# Designing a minibinder for a UBX domain-containing protein

The target is a UBX domain-containing protein from Gemmatimonadota.

Target sequence: MATQEPSILKKLLFRYDGAADSEKVKFTSAGGQDWQASLCLHSGTNPQSPRLLVMFRNRTRPKDPQRYTLVPPGYSKVPSEAAKQLSEDDLQKLLASSVEV

Starting binder sequence: SEVRRLIEELRRIARELEEIEETGRVDYRQLRRLKRRAMNVRRRLREEGMNSLDIRARLALIIVAIPAIEKGEFDPRDLVADLEAFIRDLERLV

Backbone model:
Amino acid sequence: MATQEPSILKKLLFRYDGAADSEKVKFTSAGGQDWQASLCLHSGTNPQSPRLLVMFRNRTRPKDPQRYTLVPPGYSKVPSEAAKQLSEDDLQKLLASSVEV
Amino acid sequence: SEVRRLIEELRRIARELEEIEETGRVDYRQLRRLKRRAMNVRRRLREEGMNSLDIRARLALIIVAIPAIEKGEFDPRDLVADLEAFIRDLERLV
Repeated sequence: MATQEPSILKKLLFRYDGAADSEKVKFTSAGGQDWQASLCLHSGTNPQSPRLLVMFRNRTRPKDPQRYTLVPPGYSKVPSEAAKQLSEDDLQKLLASSVEV
Repeated sequence: SEVRRLIEELRRIARELEEIEETGRVDYRQLRRLKRRAMNVRRRLREEGMNSLDIRARLALIIVAIPAIEKGEFDPRDLVADLEAFIRDLERLV
């Protein structure tokens, strides 16, 4: 039974600390700033094509805009498992290709 | 209106993405142009006051998905569907 709920992406953007469906990982950017990556599974219009998203928040500069991007295929779709698979270097590369929100 | 012109630009972007899906041909230059055009639409919608969190989030997703098509990491059919749904929702706001 499919019910249209607000997307997990919208929930992440509104409720940093209360996003129950996300997995959070702290890392340091290549430039030495502290960041948080929040991983969540999201489906768009096609519920059979879920995609893993990552939301980045700059912890050193918390007023900076959040950024996000897609996690490429090849990682687990379970956020806690994907968090274990993503190295700091992987997160740094994803941050570099992310888009401001 | 400016918002309606921006909606038409999104429709043109969707049609180009649909052509990529139909032909299966991935043109790196075209995808880079589509990304820049989508970013321009986002900026201009923001200037028009169409800057709700939902609008920003959906546009950002569309923008990151365009280059993912080149890498084979995003199905262009899904992007077209997402963009068309976004366009329909924008039309309801005008």

Every structure and outcome here reflects how a prediction model sees the interface, and none is a laboratory measurement.

## The third helix and the loop after it

In the binder's third helix, Val64 rests against target Thr69, Leu70 and Val99. What does Val64Ile do to affinity?

Predicted affinity holds steady, so the starting design remains the reference, the best design so far and the basis for the next round. Isoleucine keeps those contacts and also reaches target Tyr68, suggesting room for its extra carbon.

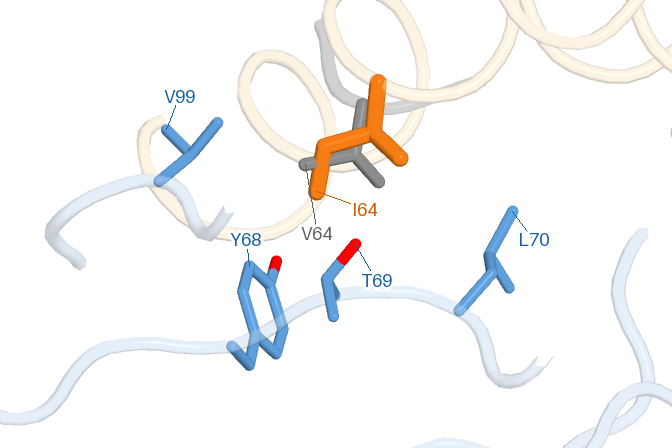
Val64Ile beside target Tyr68, Thr69, Leu70 and Val99, with the old side chain gray, the new one orange and target residues blue. Dashes in these pictures mark polar contacts in a single prediction; the text goes by what most predictions agree on, which may be fewer bonds.

On the same helix, Leu53 touches target Leu13 and Phe14, while Ala60 meets target Tyr68. How does Leu53Val/Ala60Arg affect binding strength?

Predicted strength falls sharply. The binder can no longer be placed reliably. A long, charged arginine may not fit where alanine sat, though this round cannot separate the two replacements.

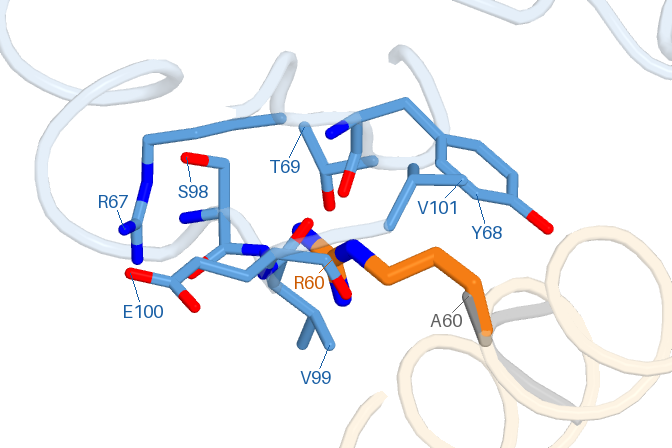
Ala60Arg, overlaid on the reference pose, near target Arg67 to Thr69 and Ser98 to Val101.

Binder Asp75, in the following loop, has no lasting contact with the target. Would Asp75Arg count as an affinity-maturing replacement?

No, it erodes predicted affinity. Arginine only grazes target Ser49, which does little to explain the loss. Reversing the charge may be unfavorable near target Arg51.

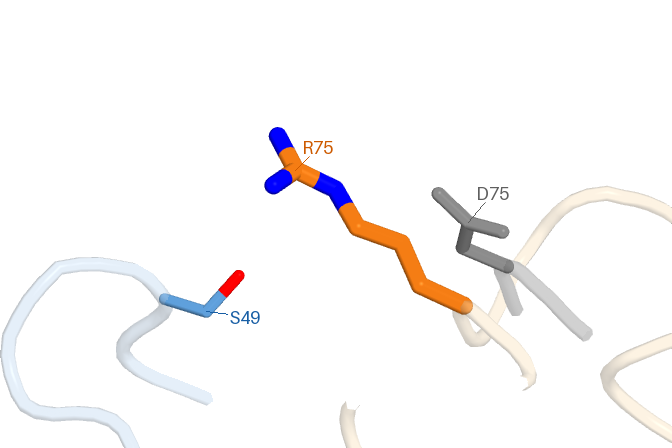
Asp75Arg with target Ser49.

Next door, binder Phe74 lies against target Arg51 and Leu70. Is the Phe74Ser variant a poorer binder than the reference?

Yes, it is predicted to be poorer, and its position on the target becomes uncertain. Small, polar serine probably cannot cover the leucine and the arginine's long side chain as an aromatic ring does.

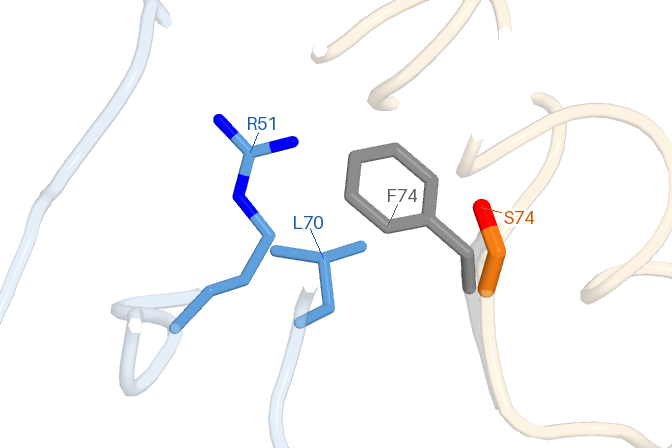
Phe74Ser with target Arg51 and Leu70.

## Along the third and fourth helices

Leu61, in the binder's third helix, leans on target Tyr68 and hydrogen-bonds to it through the backbone. What does Leu61Phe do to affinity?

It lowers the computed affinity. The ring touches target His42, Tyr68 and Leu70, but the hydrogen bond is gone. Binder Leu53 also leaves target Phe14, and binder Asp82 loses its salt bridge to target Arg51. The rigid, bulkier ring may seat the helix less comfortably.

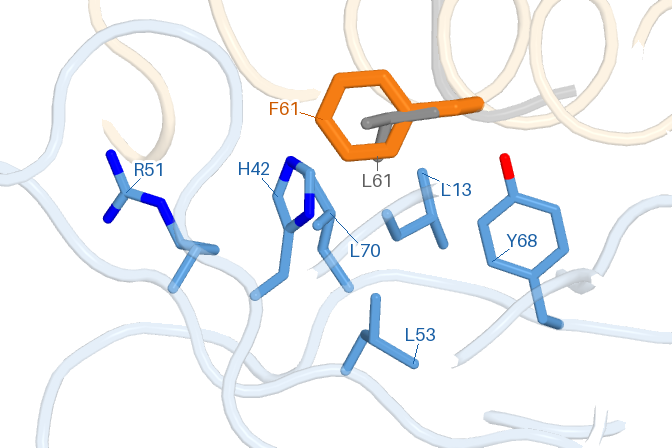
Leu61Phe among target Leu13, His42, Arg51, Leu53, Tyr68 and Leu70.

Asp82, in the binder's fourth helix, pairs with target Arg51 and hydrogen-bonds to the backbone and side chain of target Thr45. Binder Val64 touches target Thr69, Leu70 and Val99. What is the impact of Val64Met/Asp82Gln on binding strength?

Modelled strength drops steeply, and no dependable pose emerges. Glutamine cannot form a salt bridge, and methionine may fit less neatly than a branched side chain. Either or both could be responsible.

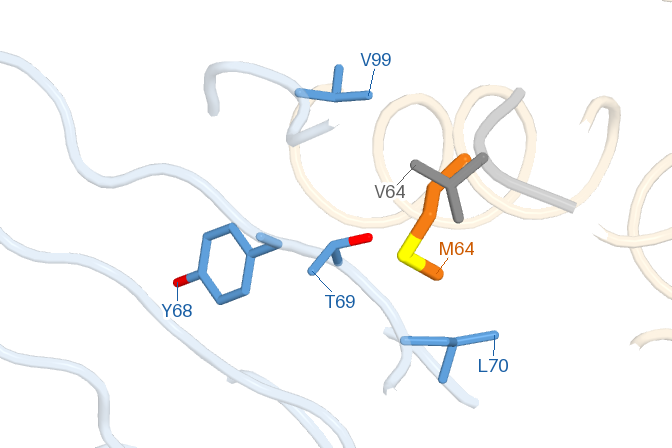
Val64Met with target Tyr68, Thr69, Leu70 and Val99.

Back in the third helix, binder Ala57 touches target Leu9, and its backbone hydrogen-bonds to target Tyr68. Would Ala57Lys mature affinity?

Yes, predicted affinity improves, and this variant becomes the reference. Lysine lies against target Phe14 and Tyr68, so its long carbon chain probably covers aromatic surface better than alanine can. The gain comes even though binder Leu53 parts from target Phe14 and binder Asp82 loses its bridge to target Arg51.

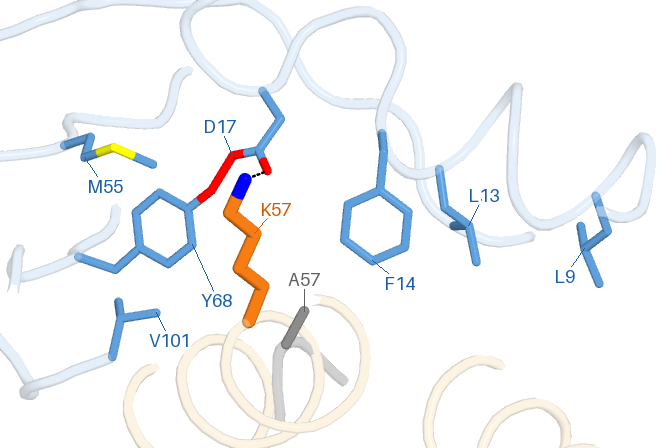
Ala57Lys amid target residues including Leu9, Phe14, Asp17 and Tyr68.

In this reference, Asp78 of the binder's fourth helix hydrogen-bonds to target Asn46 and Ser49 and forms a salt bridge with target Arg51. Does Asp78Gln make a poorer binder?

Yes, a far poorer one in the prediction. Glutamine merely brushes target Thr45, Asn46 and Ser49. The short, charged aspartate apparently suits the hydrogen-bonding groups of this loop much better than a longer, neutral amide.

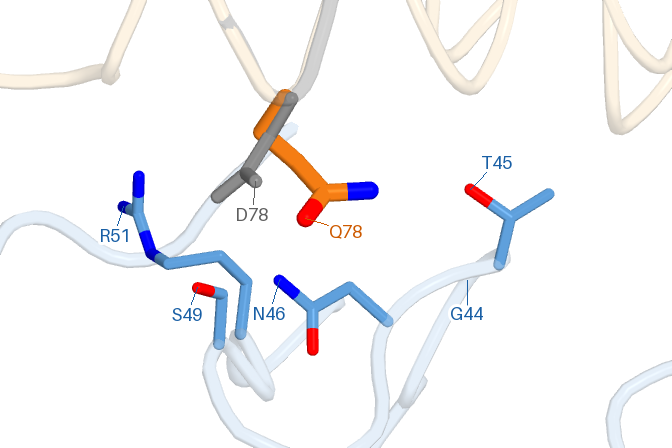
Asp78Gln with target Gly44, Thr45, Asn46, Ser49 and Arg51.

## The target's tail and the surroundings of its Arg51

From the binder's second helix, Arg42 hydrogen-bonds to the backbone of target Glu100. What does Arg42Ala do to affinity?

Nothing meaningful is predicted, and the reference stays. Alanine scarcely reaches target Val101, but the pose shifts: binder Met39, Lys57 and Ala60 gain contacts with target Val99, Leu53 and Val101, respectively. These may offset the missing hydrogen bond.

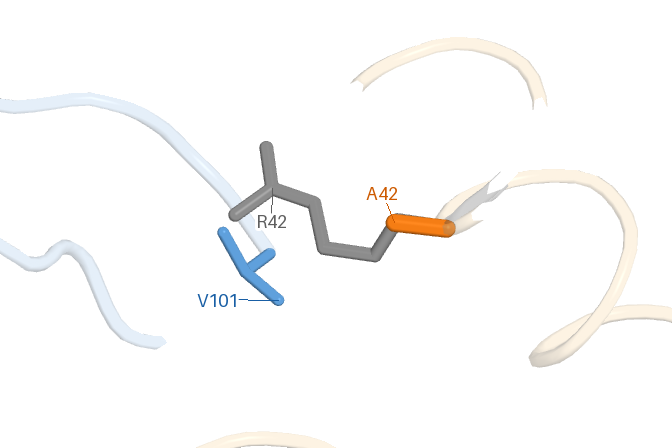
Arg42Ala near target Val101, with the earlier binder overlaid on the variant's pose.

Glu18, in the binder's first helix, has no steady partner on the target, and binder Asp75 now just skims target Arg51. How does Glu18Arg/Asp75Arg affect binding strength?

Computed strength decreases. Arg18 finds no partner either, while Arg75 makes only glancing contact with target Asn46 and Ser49. The result matches that of Asp75Arg alone and is consistent with charge repulsion, though a contribution from Glu18Arg remains possible.

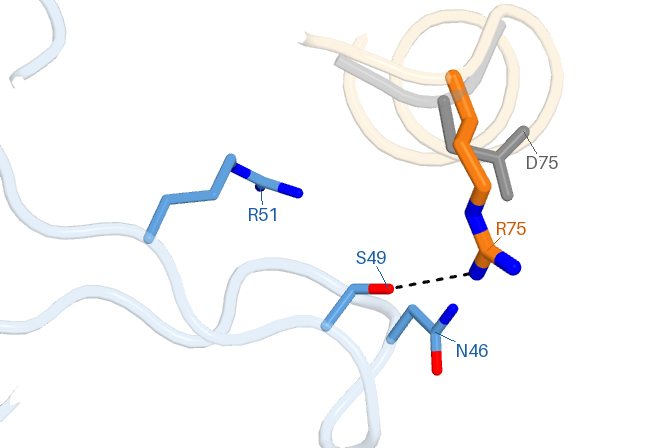
Asp75Arg with target Asn46, Ser49 and Arg51.

Binder Asp54, in the third helix, touches target Phe14, and binder Phe74 covers target Arg51 and Leu70. Is Asp54Met/Phe74Lys affinity-maturing?

No, predicted affinity erodes badly. Met54 makes no stable contact, and Lys74 hardly reaches target Arg51. Binder Asp78 loses its bridge to that arginine while settling against target Asn46. Given the serine result, removing the ring is a plausible cause, perhaps worsened by adjacent positive charges, but Asp54Met may share the blame.

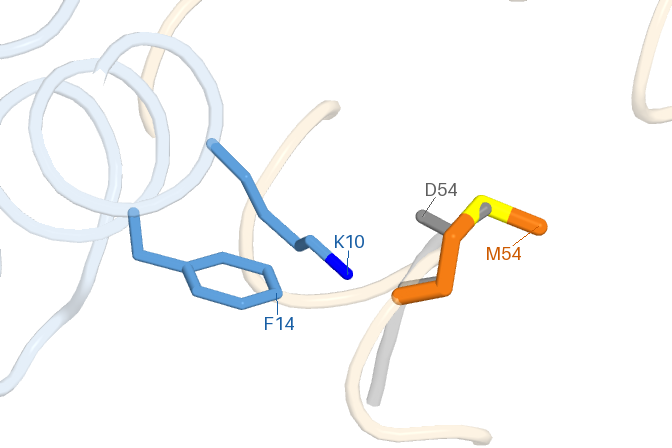
Asp54Met with target Lys10 and Phe14.

Binder Ala68, late in the third helix, lightly touches target Leu70. Is the Ala68Asp variant a poorer binder than the reference?

Yes, it is expected to be much poorer. Aspartate forms a salt bridge with target Arg51, while binder Asp78 loses its own and binder Phe74 leaves target Leu70. The bridge is thus only exchanged, and placing a charge beside a leucine probably carries a cost in shedding water.

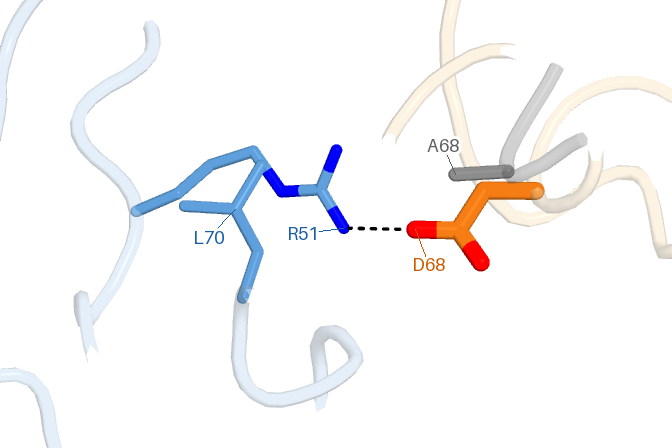
Ala68Asp with target Arg51 and Leu70.

Binder Arg42 still holds the backbone of target Glu100, whereas Gly72, in the binder's loop, has no regular target contact. What does Arg42Lys/Gly72Met do to affinity?

It raises predicted affinity greatly, and both replacements join Lys57 in the reference. Lys42 keeps the hydrogen bond and also lies against target Val101, while Met72 has no steady contact. Binder Ala60 gains target Val101, and binder Asp78 nestles against target Asn46.

Better packing on the target's tail may help, or methionine may reshape the loop, so neither replacement can claim the credit. Binder Phe74 again leaves target Leu70, and Asp78 again loses its bridge, suggesting those losses alone do not explain the previous round.

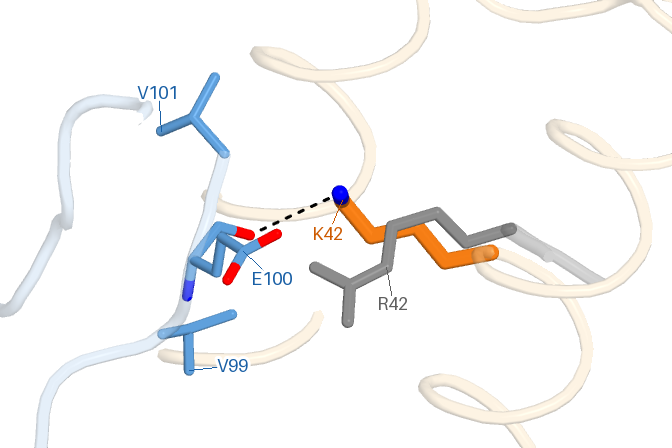
Arg42Lys with target Val99, Glu100 and Val101.

## The target's strand and nearby Pro73

Binder Val64 now touches target Tyr68, Thr69, Leu70 and Val99. What is the impact of Val64Ile on binding strength in this setting?

Predicted strength increases, and Ile64 is carried into the reference. Its partners are unchanged, so it may simply fill the same space more snugly. The same replacement is neutral in the first round, which suggests that its value depends on the rest of the binder.

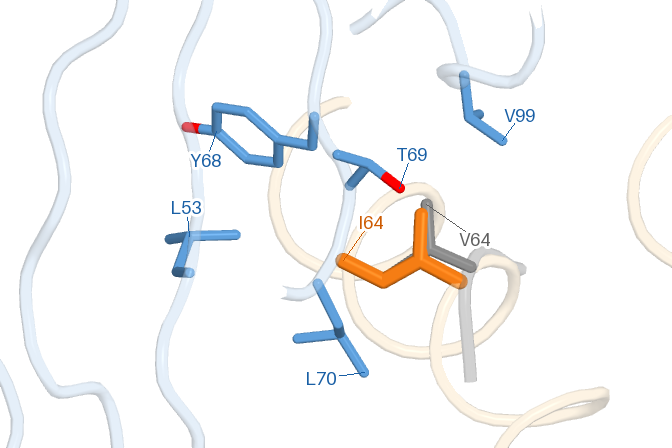
Val64Ile with target Leu53, Tyr68, Thr69, Leu70 and Val99.

With binder Ile64 on that patch and the binder's loop residue Glu73 against target Pro73, would Ile64Glu/Glu73Phe mature affinity?

No, computed affinity falls heavily, and the pose is too uncertain to assign contacts. Burying glutamate on a largely nonpolar patch is the likelier problem, although Glu73Phe is not tested alone.

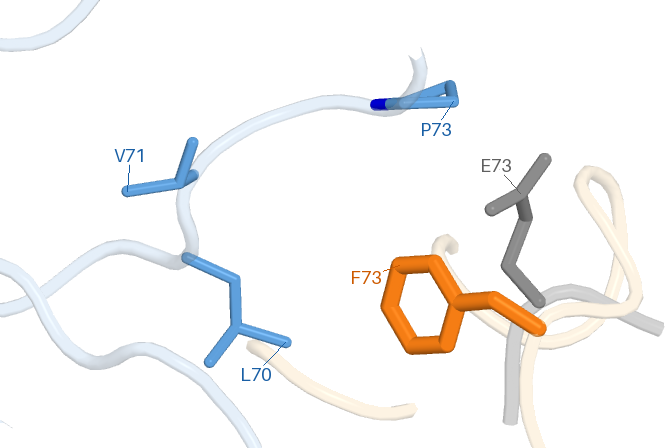
Glu73Phe, overlaid on the reference pose, with target Leu70, Val71 and Pro73.

Binder Leu53 by now only grazes target Val101, and binder Glu73 still meets target Pro73. Is Leu53Val/Glu73Asp a poorer binder than the reference?

No, it is predicted to be equivalent, and the reference stands. Neither shorter side chain keeps a steady target contact, so both contacts appear dispensable. This also points toward Ala60Arg as the trouble in the second round, though binder Leu53 has different partners there.

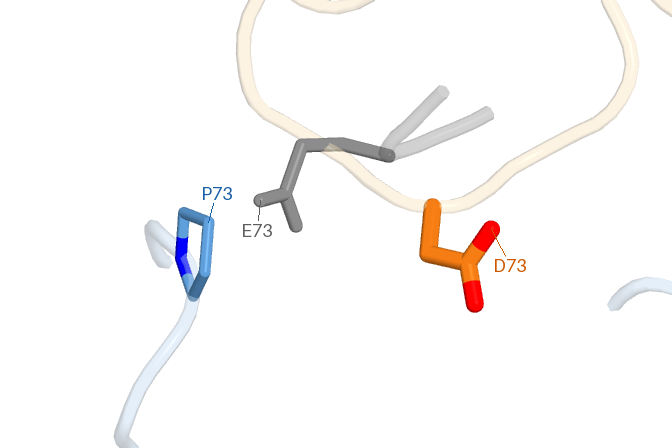
Glu73Asp with target Pro73.

## The interface as a whole

The best design carries Arg42Lys/Ala57Lys/Val64Ile/Gly72Met. It is predicted to bind far better than the starting design, with a confidently modelled interface.

Final binder sequence: SEVRRLIEELRRIARELEEIEETGRVDYRQLRRLKRRAMNVKRRLREEGMNSLDIRKRLALIIIAIPAIEKMEFDPRDLVADLEAFIRDLERLV

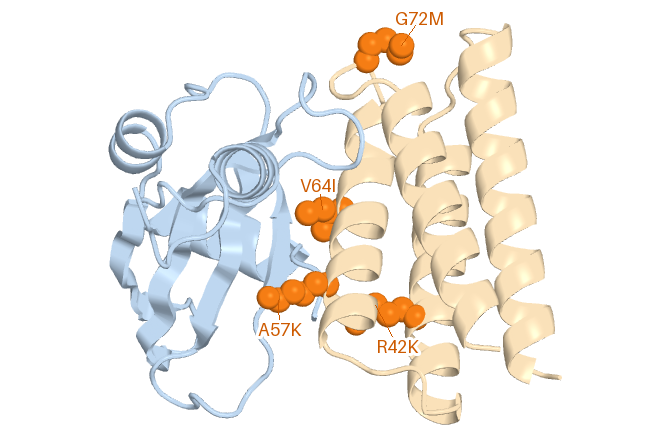
The final complex, with the target pale blue, the binder pale orange and side chains that differ from the start as orange spheres.

The predictions favor a largely nonpolar third helix against the target's Tyr68 to Leu70 strand and the valines of its tail. On the binder, that means lysine's long chain at 57, probably a small residue at 60, leucine over phenylalanine at 61, and isoleucine at 64, with the untested Ile63 on target Val99. Binder Lys42 holds the tail, though its benefit is seen only together with Met72.

Around target Arg51 and the loop from Thr45 to Ser49, the predictions favor the binder's aromatic Phe74 and its short, acidic Asp78, and probably Asp82 as well. They disfavor arginine at binder position 75, aspartate at 68 and, on the evidence of paired replacements, arginine at 60 or glutamate at 64.